# Interface replacements in a nanobody against a VOC domain-containing protein

The target was a VOC domain-containing protein, or possibly a single domain of it, and the binder was a 119-residue nanobody.

Target sequence: MRARRITANLKVADVGAAKNFYSDYLGLSTEEFNMGWVARYTSPDTGANVQLVTHDATAAEDSVISVHTDDVDGAYEEARRLGYEIVHPITTEEWGVRRFLVRAPDGNVVNIVRHRD

Starting nanobody: EVQLVESGGGLVQPGRSLTLSCAASGFTVSNYYMGWYRQAPGKQRELVAAIFRGSIYYADSVKGRFTISRDNAKNSIYLQMNSLRPEDTALYYCARGSGGGYDIYEFVWGQGTQVTVSS

Modelled complex:
């Protein structure tokens, strides 16, 4: 598979309390979205970003990074062929994203995702 | 085709109320992140309120004064703005975000509706 973009998912106790280091010191001043339990902060100049997450209520486990790939189905079949643990089966959400969660051999959970073109 | 059309803006005195509407077509609002954003002259666009599934978020500057809601039958979202202040003056945009889990992006924007709060 080929990673196009990686986004860090940083676990924090409270997004509102934690955000100033990222938005002010790191210059990630654009809050692209915020749901209370997750928000994305992005540099308006460079596109560098992070997500701050308290707890993912949408999956059985939290992922540490999200990896965007153009061929998520190929990535899924390759992960299965190589015997990696699938934490969340590949799913197409009605709102246009297709993704799965895989556990790396080191124990980190990774969100592998494709957006609609 | 996906479209978002905002309405309900206007000129109002401080302390008054307005309700903004965003009519969506080409998708079902209940399946997506939907947000109200605003941009004042010379400033960056900022998030005001958002709704996705069972979660609702408000910026601190509007919490307690503004209410976001969703009407699935009309495929629309609303922003009830009470106790309006001059600093609420801005072009207000409705936006749809695509994604699931942590991964909301590919925003689609409306053209905006102007809210002006002035004596």

The site combined target strands, carrying E32, F33, R40, Q51, V97, N111 and V113, with loops that included N34 to W37, E94, W95, H115 and R116. All structures and binding effects described here were computed, not measured. Each design made one replacement in the baseline, the best nanobody up to that point. Numbering is sequential along each chain and follows no antibody scheme.

## 1. G99→K

Relative to the baseline, G99→K in CDR3 made the nanobody a poorer predicted binder. The glycine backbone had formed a hydrogen bond with target W95, whereas lysine only grazed target W95 and D117. Glycine may have allowed a loop shape that suited this bond.

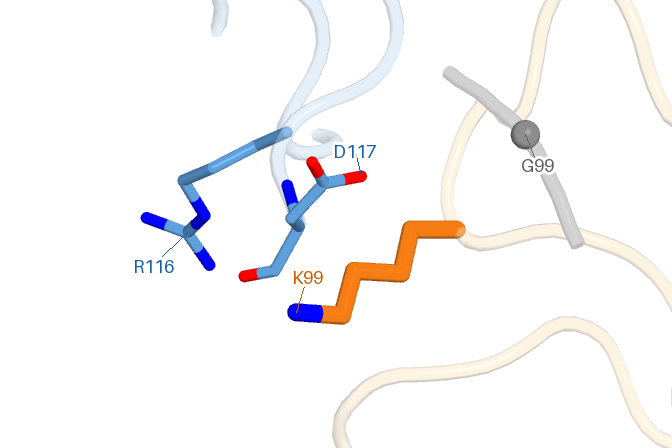
G99→K near target R116 and D117, with the old binder laid onto the new pose, the old residue in gray, the new in orange and target residues in blue. Only one of the repeated predictions is pictured each time, with dashes for its possible hydrogen bonds; the text follows the consensus of the predictions, so the two can differ.

## 2. Y33→W

Y33→W in CDR1 made for a far worse predicted binder. Tyrosine had rested against target F33 and M35, a hydrophobic patch well suited to an aromatic ring. The tryptophan design could not be placed reliably, so crowding by the larger ring remained only a possible explanation.

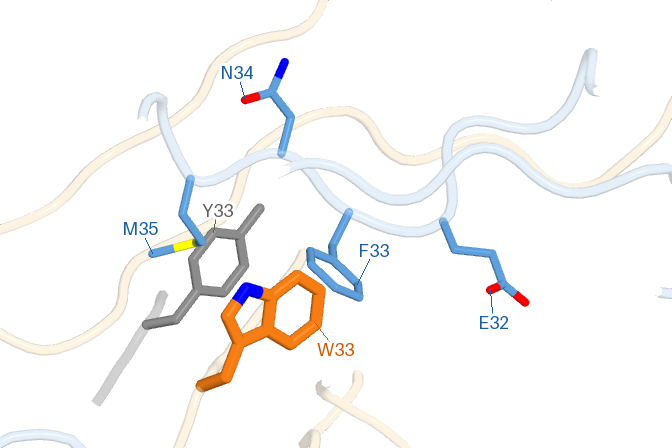
Y33→W beside target E32, F33, N34 and M35.

## 3. Y57→R

When Y57→R was modeled in CDR2, the complex was strongly destabilized. Tyrosine had lain along target N34, M35 and G36 and hydrogen-bonded to N34. No dependable binding geometry emerged with arginine, whose flexible, charged side chain was probably a poor substitute for a flat ring on this uncharged loop.

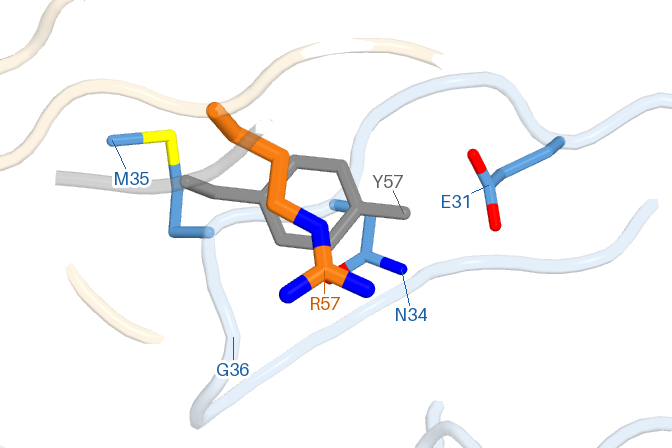
Y57→R with target E31, N34, M35 and G36.

## 4. G99→E

With G99→E in CDR3, predicted binding went down sharply. Glutamate packed against target W95, but the backbone hydrogen bond was lost, and binder E106 came close to the like-charged target D117. Since both charges were unfavorable at position 99, the cost probably lay in added bulk or reduced backbone freedom.

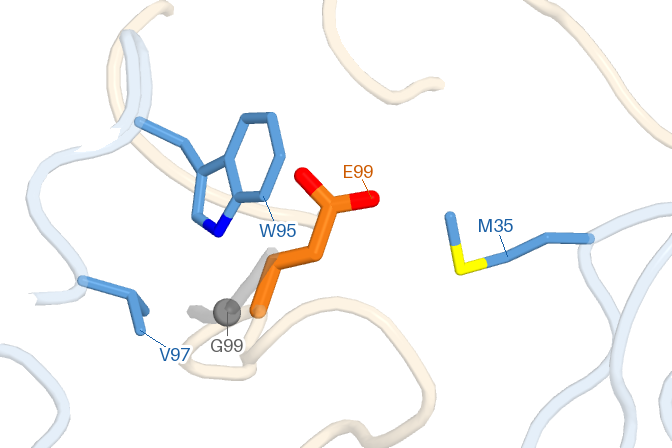
G99→E near target M35, W95 and V97.

## 5. Y33→I

The CDR1 replacement Y33→I appeared to impair modeled binding severely. Isoleucine kept the contact with target M35 and reached W95, but no longer met target F33. Binder L47 and R53 also lost their packing against target F33 and W95, respectively. A short, branched side chain apparently could not cover the patch as tyrosine had.

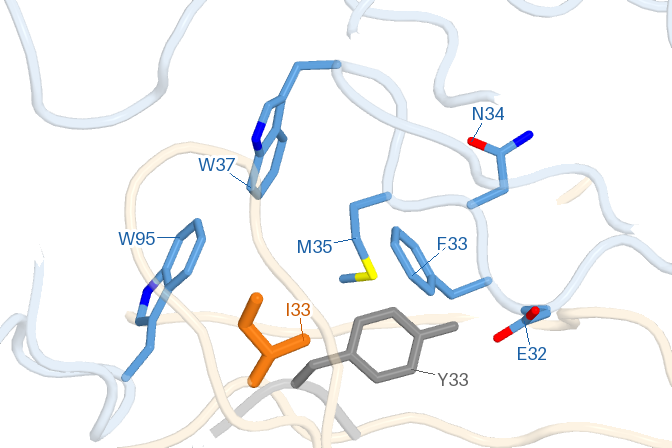
Y33→I with target F33, M35, W37 and W95.

## 6. F107→R

Compared with the baseline, F107→R in CDR3 gave a much poorer predicted binder. Phenylalanine had packed against target E32 and F33. Arginine stayed against E32, adding a salt bridge and a hydrogen bond to its backbone, but lost F33. The new polar contacts apparently did not compensate for the aromatic packing.

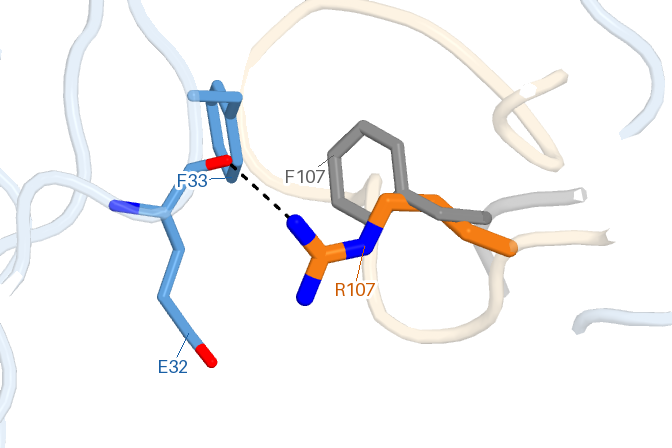
F107→R beside target E32 and F33.

## 7. D103→R

Against the target, D103→R in CDR3 made for a far worse binder in the prediction. Aspartate had sat against target V113, while the arginine design had no trustworthy placement from which to read contacts. Either the much longer side chain or the reversed charge could have been responsible.

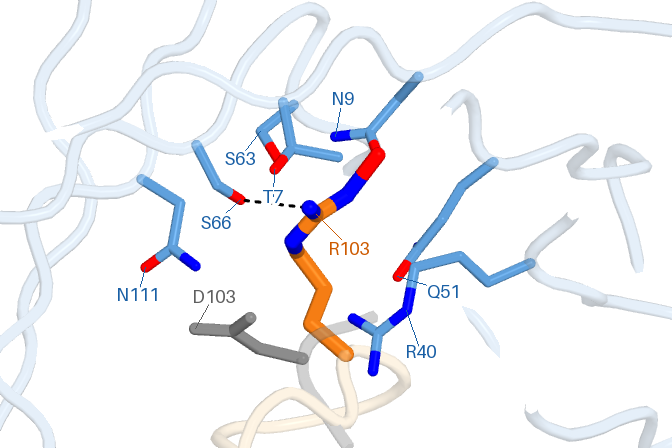
D103→R among target N9, R40, Q51, S66 and N111.

## 8. S98→A

When S98→A was modeled in CDR3, the stability of the complex was essentially unaffected. Serine had only brushed target W95, and alanine likewise brushed target R116, consistent with a peripheral position. The backbones of binder G100 and Y102 gained hydrogen bonds to target W95 and R40, respectively, while binder Y105 lost its bond to target H115. The replacement was not carried forward.

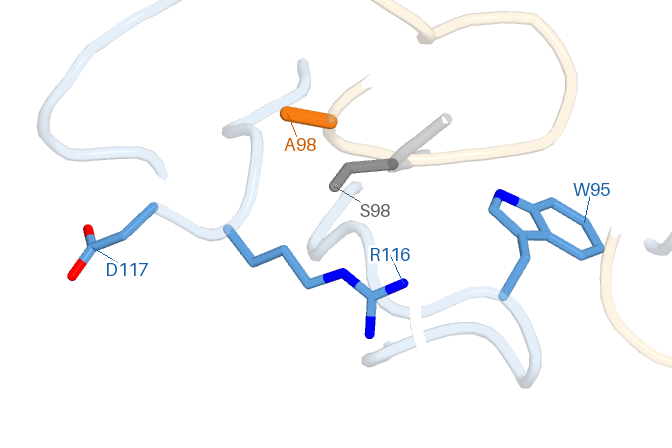
S98→A near target W95, R116 and D117.

## 9. Y33→R

With Y33→R in CDR1, computed binding fell steeply. The design could not be positioned on the target with confidence. A plausible reason was that a charged group suited the nonpolar surface of target F33 and M35 much less well than the tyrosine ring.

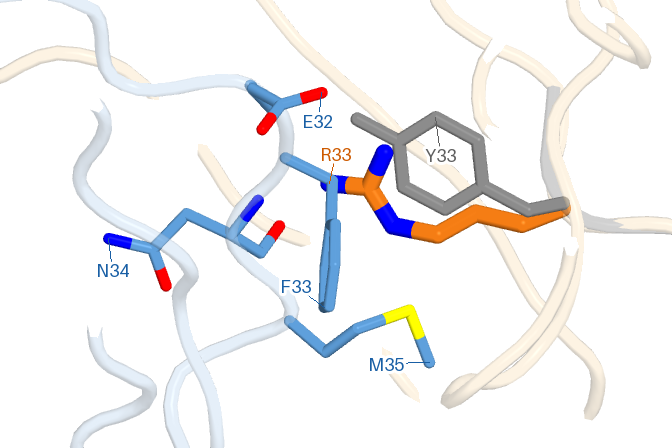
Y33→R, with the variant laid onto the earlier design's pose, beside target E32, F33, N34 and M35.

## 10. Y33→L

Y33→L in CDR1 appeared to impair binding in the model. Leucine retained target M35 but not F33, and a new salt bridge between binder R53 and target E94 did not offset the change. The penalty was smaller than with isoleucine, perhaps because binder L47 and R53 kept their packing.

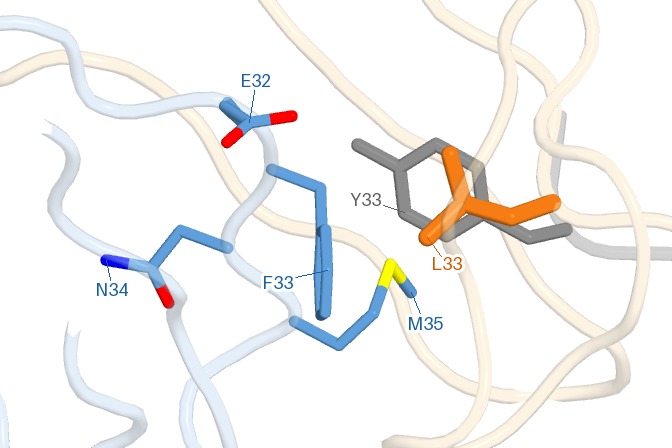
Y33→L with target E32, F33, N34 and M35.

## 11. F107→E

Relative to the baseline, F107→E in CDR3 made the nanobody a much poorer predicted binder. Packing against target E32 and F33 disappeared, and the glutamate lay near the negatively charged target D117. Together with the arginine result, this suggested that the position depended on nonpolar contact with target F33.

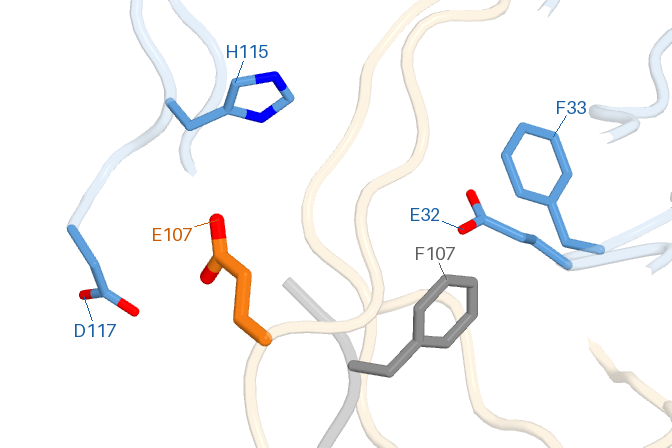
F107→E with target E32, F33, H115 and D117.

## 12. Y33→V

Y33→V in CDR1 made for a far worse computed binder. Valine reached target M35 alone, and binder R53 lost its packing against target W95. Every aliphatic replacement here had given up target F33, and tryptophan and arginine had also fared badly. Tyrosine thus seemed to have the size and shape to span the patch.

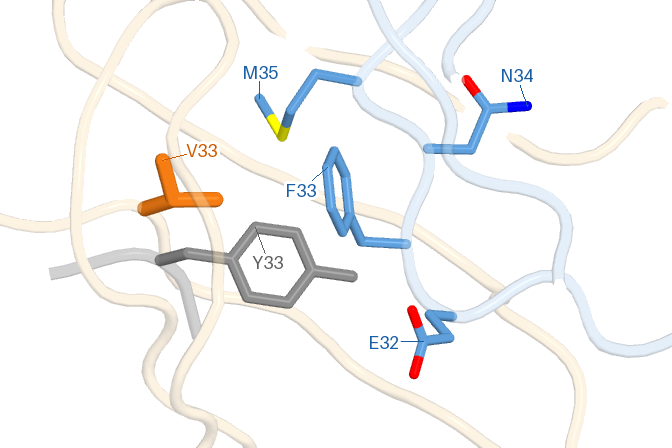
Y33→V beside target E32, F33, N34 and M35.

## 13. D103→E

When D103→E was modeled in CDR3, the complex was stabilized. Glutamate kept the aspartate's contact with target V113, added V97, and formed hydrogen bonds to target S66, N111 and H115. Its extra methylene probably brought the carboxylate within reach of these polar groups.

Elsewhere, binder R53 exchanged packing against target W95 for a salt bridge with E94, and the backbone of binder G100 bonded to W95. Binder Y105 moved its hydrogen bond from target H115 to the R116 backbone. This design became the baseline.

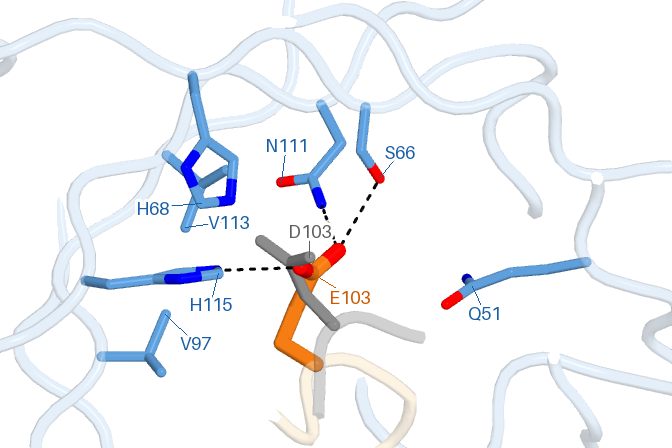
D103→E among target S66, V97, N111, V113 and H115.

## 14. I104→A

With I104→A in CDR3, predicted binding dropped far below the new baseline. Alanine preserved both the contact with target F33 and the backbone hydrogen bond to target R40, so its own contacts did not explain the loss. However, binder E103 lost its bonds to target S66 and H115. Isoleucine may have buried more surface and helped to brace the loop.

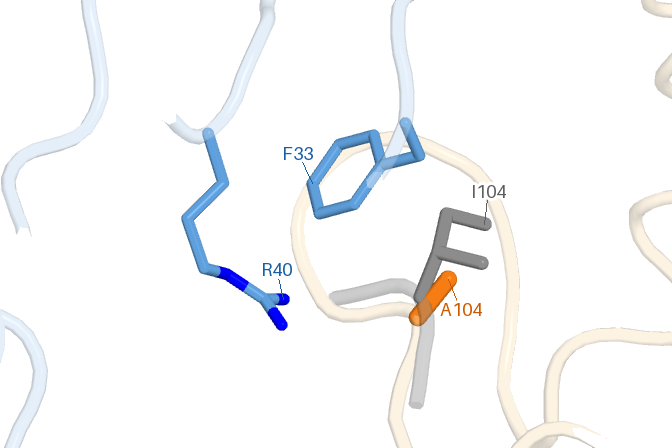
I104→A beside target F33 and R40.

## 15. Y102→V

The CDR3 replacement Y102→V appeared to enhance modeled binding. In the baseline, tyrosine had packed against target N9, W37 and D56 and hydrogen-bonded to D56 and S63. Valine kept only the W37 contact and an existing backbone bond to target Q51.

The contacts did not account for the gain, although a compact side chain may have fitted with less strain. V102 was carried forward alongside E103.

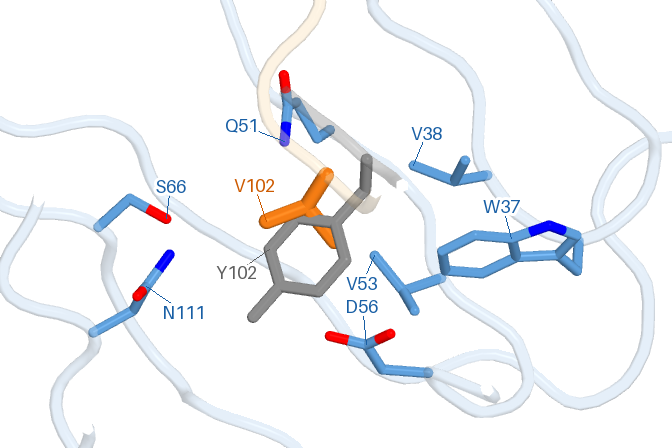
Y102→V with target W37, V38, Q51, V53 and D56.

## 16. Y105→E

Compared with the baseline, Y105→E in CDR3 gave a poorer predicted binder. Tyrosine had packed against target V97 and H115 and bonded to the R116 backbone. Glutamate kept only H115 among these partners and formed salt bridges with target R5 and R40. Binder G100 also lost its bond to target W95, and binder V102 its contact with target W37. As at position 107, ion pairing seemed an inadequate substitute for a packed ring.

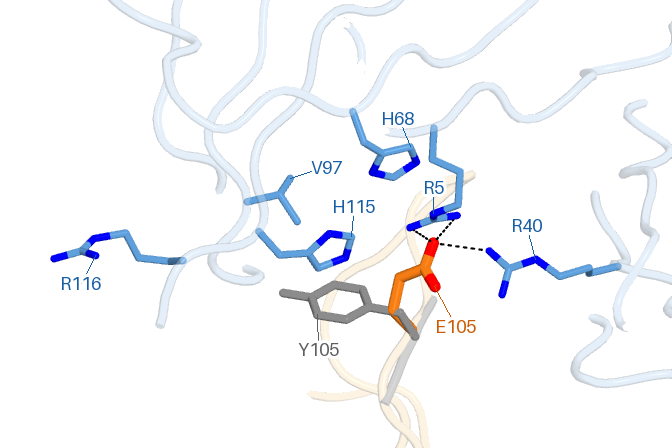
Y105→E among target R5, R40, V97, H115 and R116.

## 17. E103→A

Against the target, E103→A in CDR3 made for a worse predicted binder. Glutamate had hydrogen-bonded to target S66 and H115 and packed against V97 and V113, whereas alanine made only glancing contact with this surface. The salt bridge between binder R53 and target E94 also disappeared. A methyl group was probably too small and too nonpolar for the position.

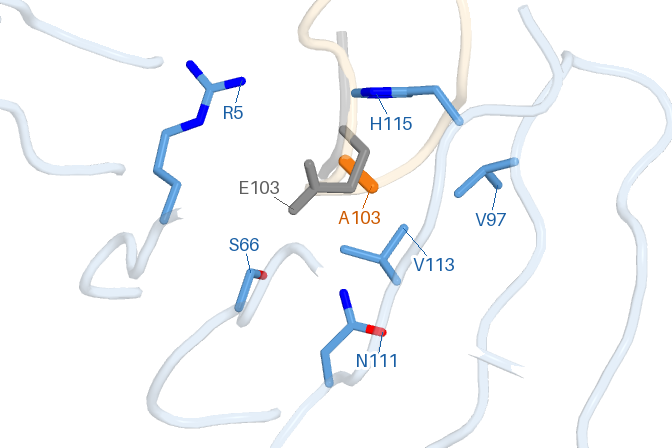
E103→A with target S66, V97, N111, V113 and H115.

## 18. E103→D

With E103→D in CDR3, computed binding went up, and the replacement was kept. Aspartate maintained the packing against target V97 and V113 and hydrogen-bonded to N111 instead of S66 and H115. Binder Y32 and R53 gained packing against target W95, and binder N31 against target E94, although binder Y57 lost its bond to target N34.

Glutamate had been preferred next to binder Y102, but aspartate was preferred next to V102. The neighboring residue may have changed how the loop sat, and therefore which length of acid fitted best.

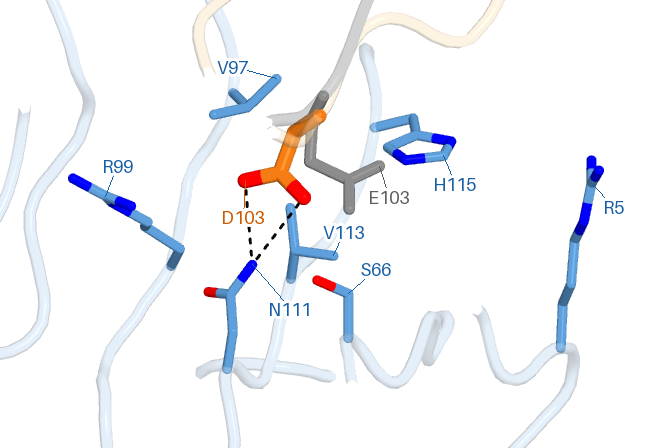
E103→D among target S66, V97, N111, V113 and H115.

## The final design and the target's preferences

Design 18 was the best overall. It differed from the starting nanobody only by Y102→V, yet it was predicted to bind far better, with a confidently modeled interface.

Final nanobody: EVQLVESGGGLVQPGRSLTLSCAASGFTVSNYYMGWYRQAPGKQRELVAAIFRGSIYYADSVKGRFTISRDNAKNSIYLQMNSLRPEDTALYYCARGSGGGVDIYEFVWGQGTQVTVSS

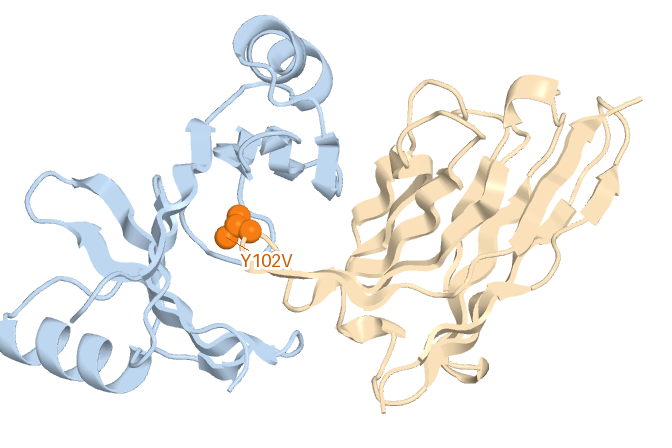
The whole final complex, with the target in pale blue, the binder in pale orange and the side chain introduced by Y102→V as orange spheres.

The predictions favored a binder that surrounded target F33 and M35 with aromatic and hydrophobic side chains. Binder Y33 spanned both residues, I104 and F107 met target F33, and binder Y57 lay along target N34 and M35. Every replacement tried at these positions lowered predicted binding. Binder L47 and F52 also covered this patch, and binder R53 paired with target E94, but these positions were not varied.

Elsewhere in CDR3, the predictions favored glycine at 99, a compact valine at 102 against target W37, and tyrosine at 105 against target H115 and R116. Position 103 did best with an acid matched to its neighbor, which meant aspartate beside valine. Position 98 accepted either serine or alanine.

The predictions argued against shrinking binder I104, removing or reversing the charge at 103, and placing long, charged side chains at 99. They also disfavored exchanging the rings at 33, 57, 105 and 107 for charged residues, even where new salt bridges formed.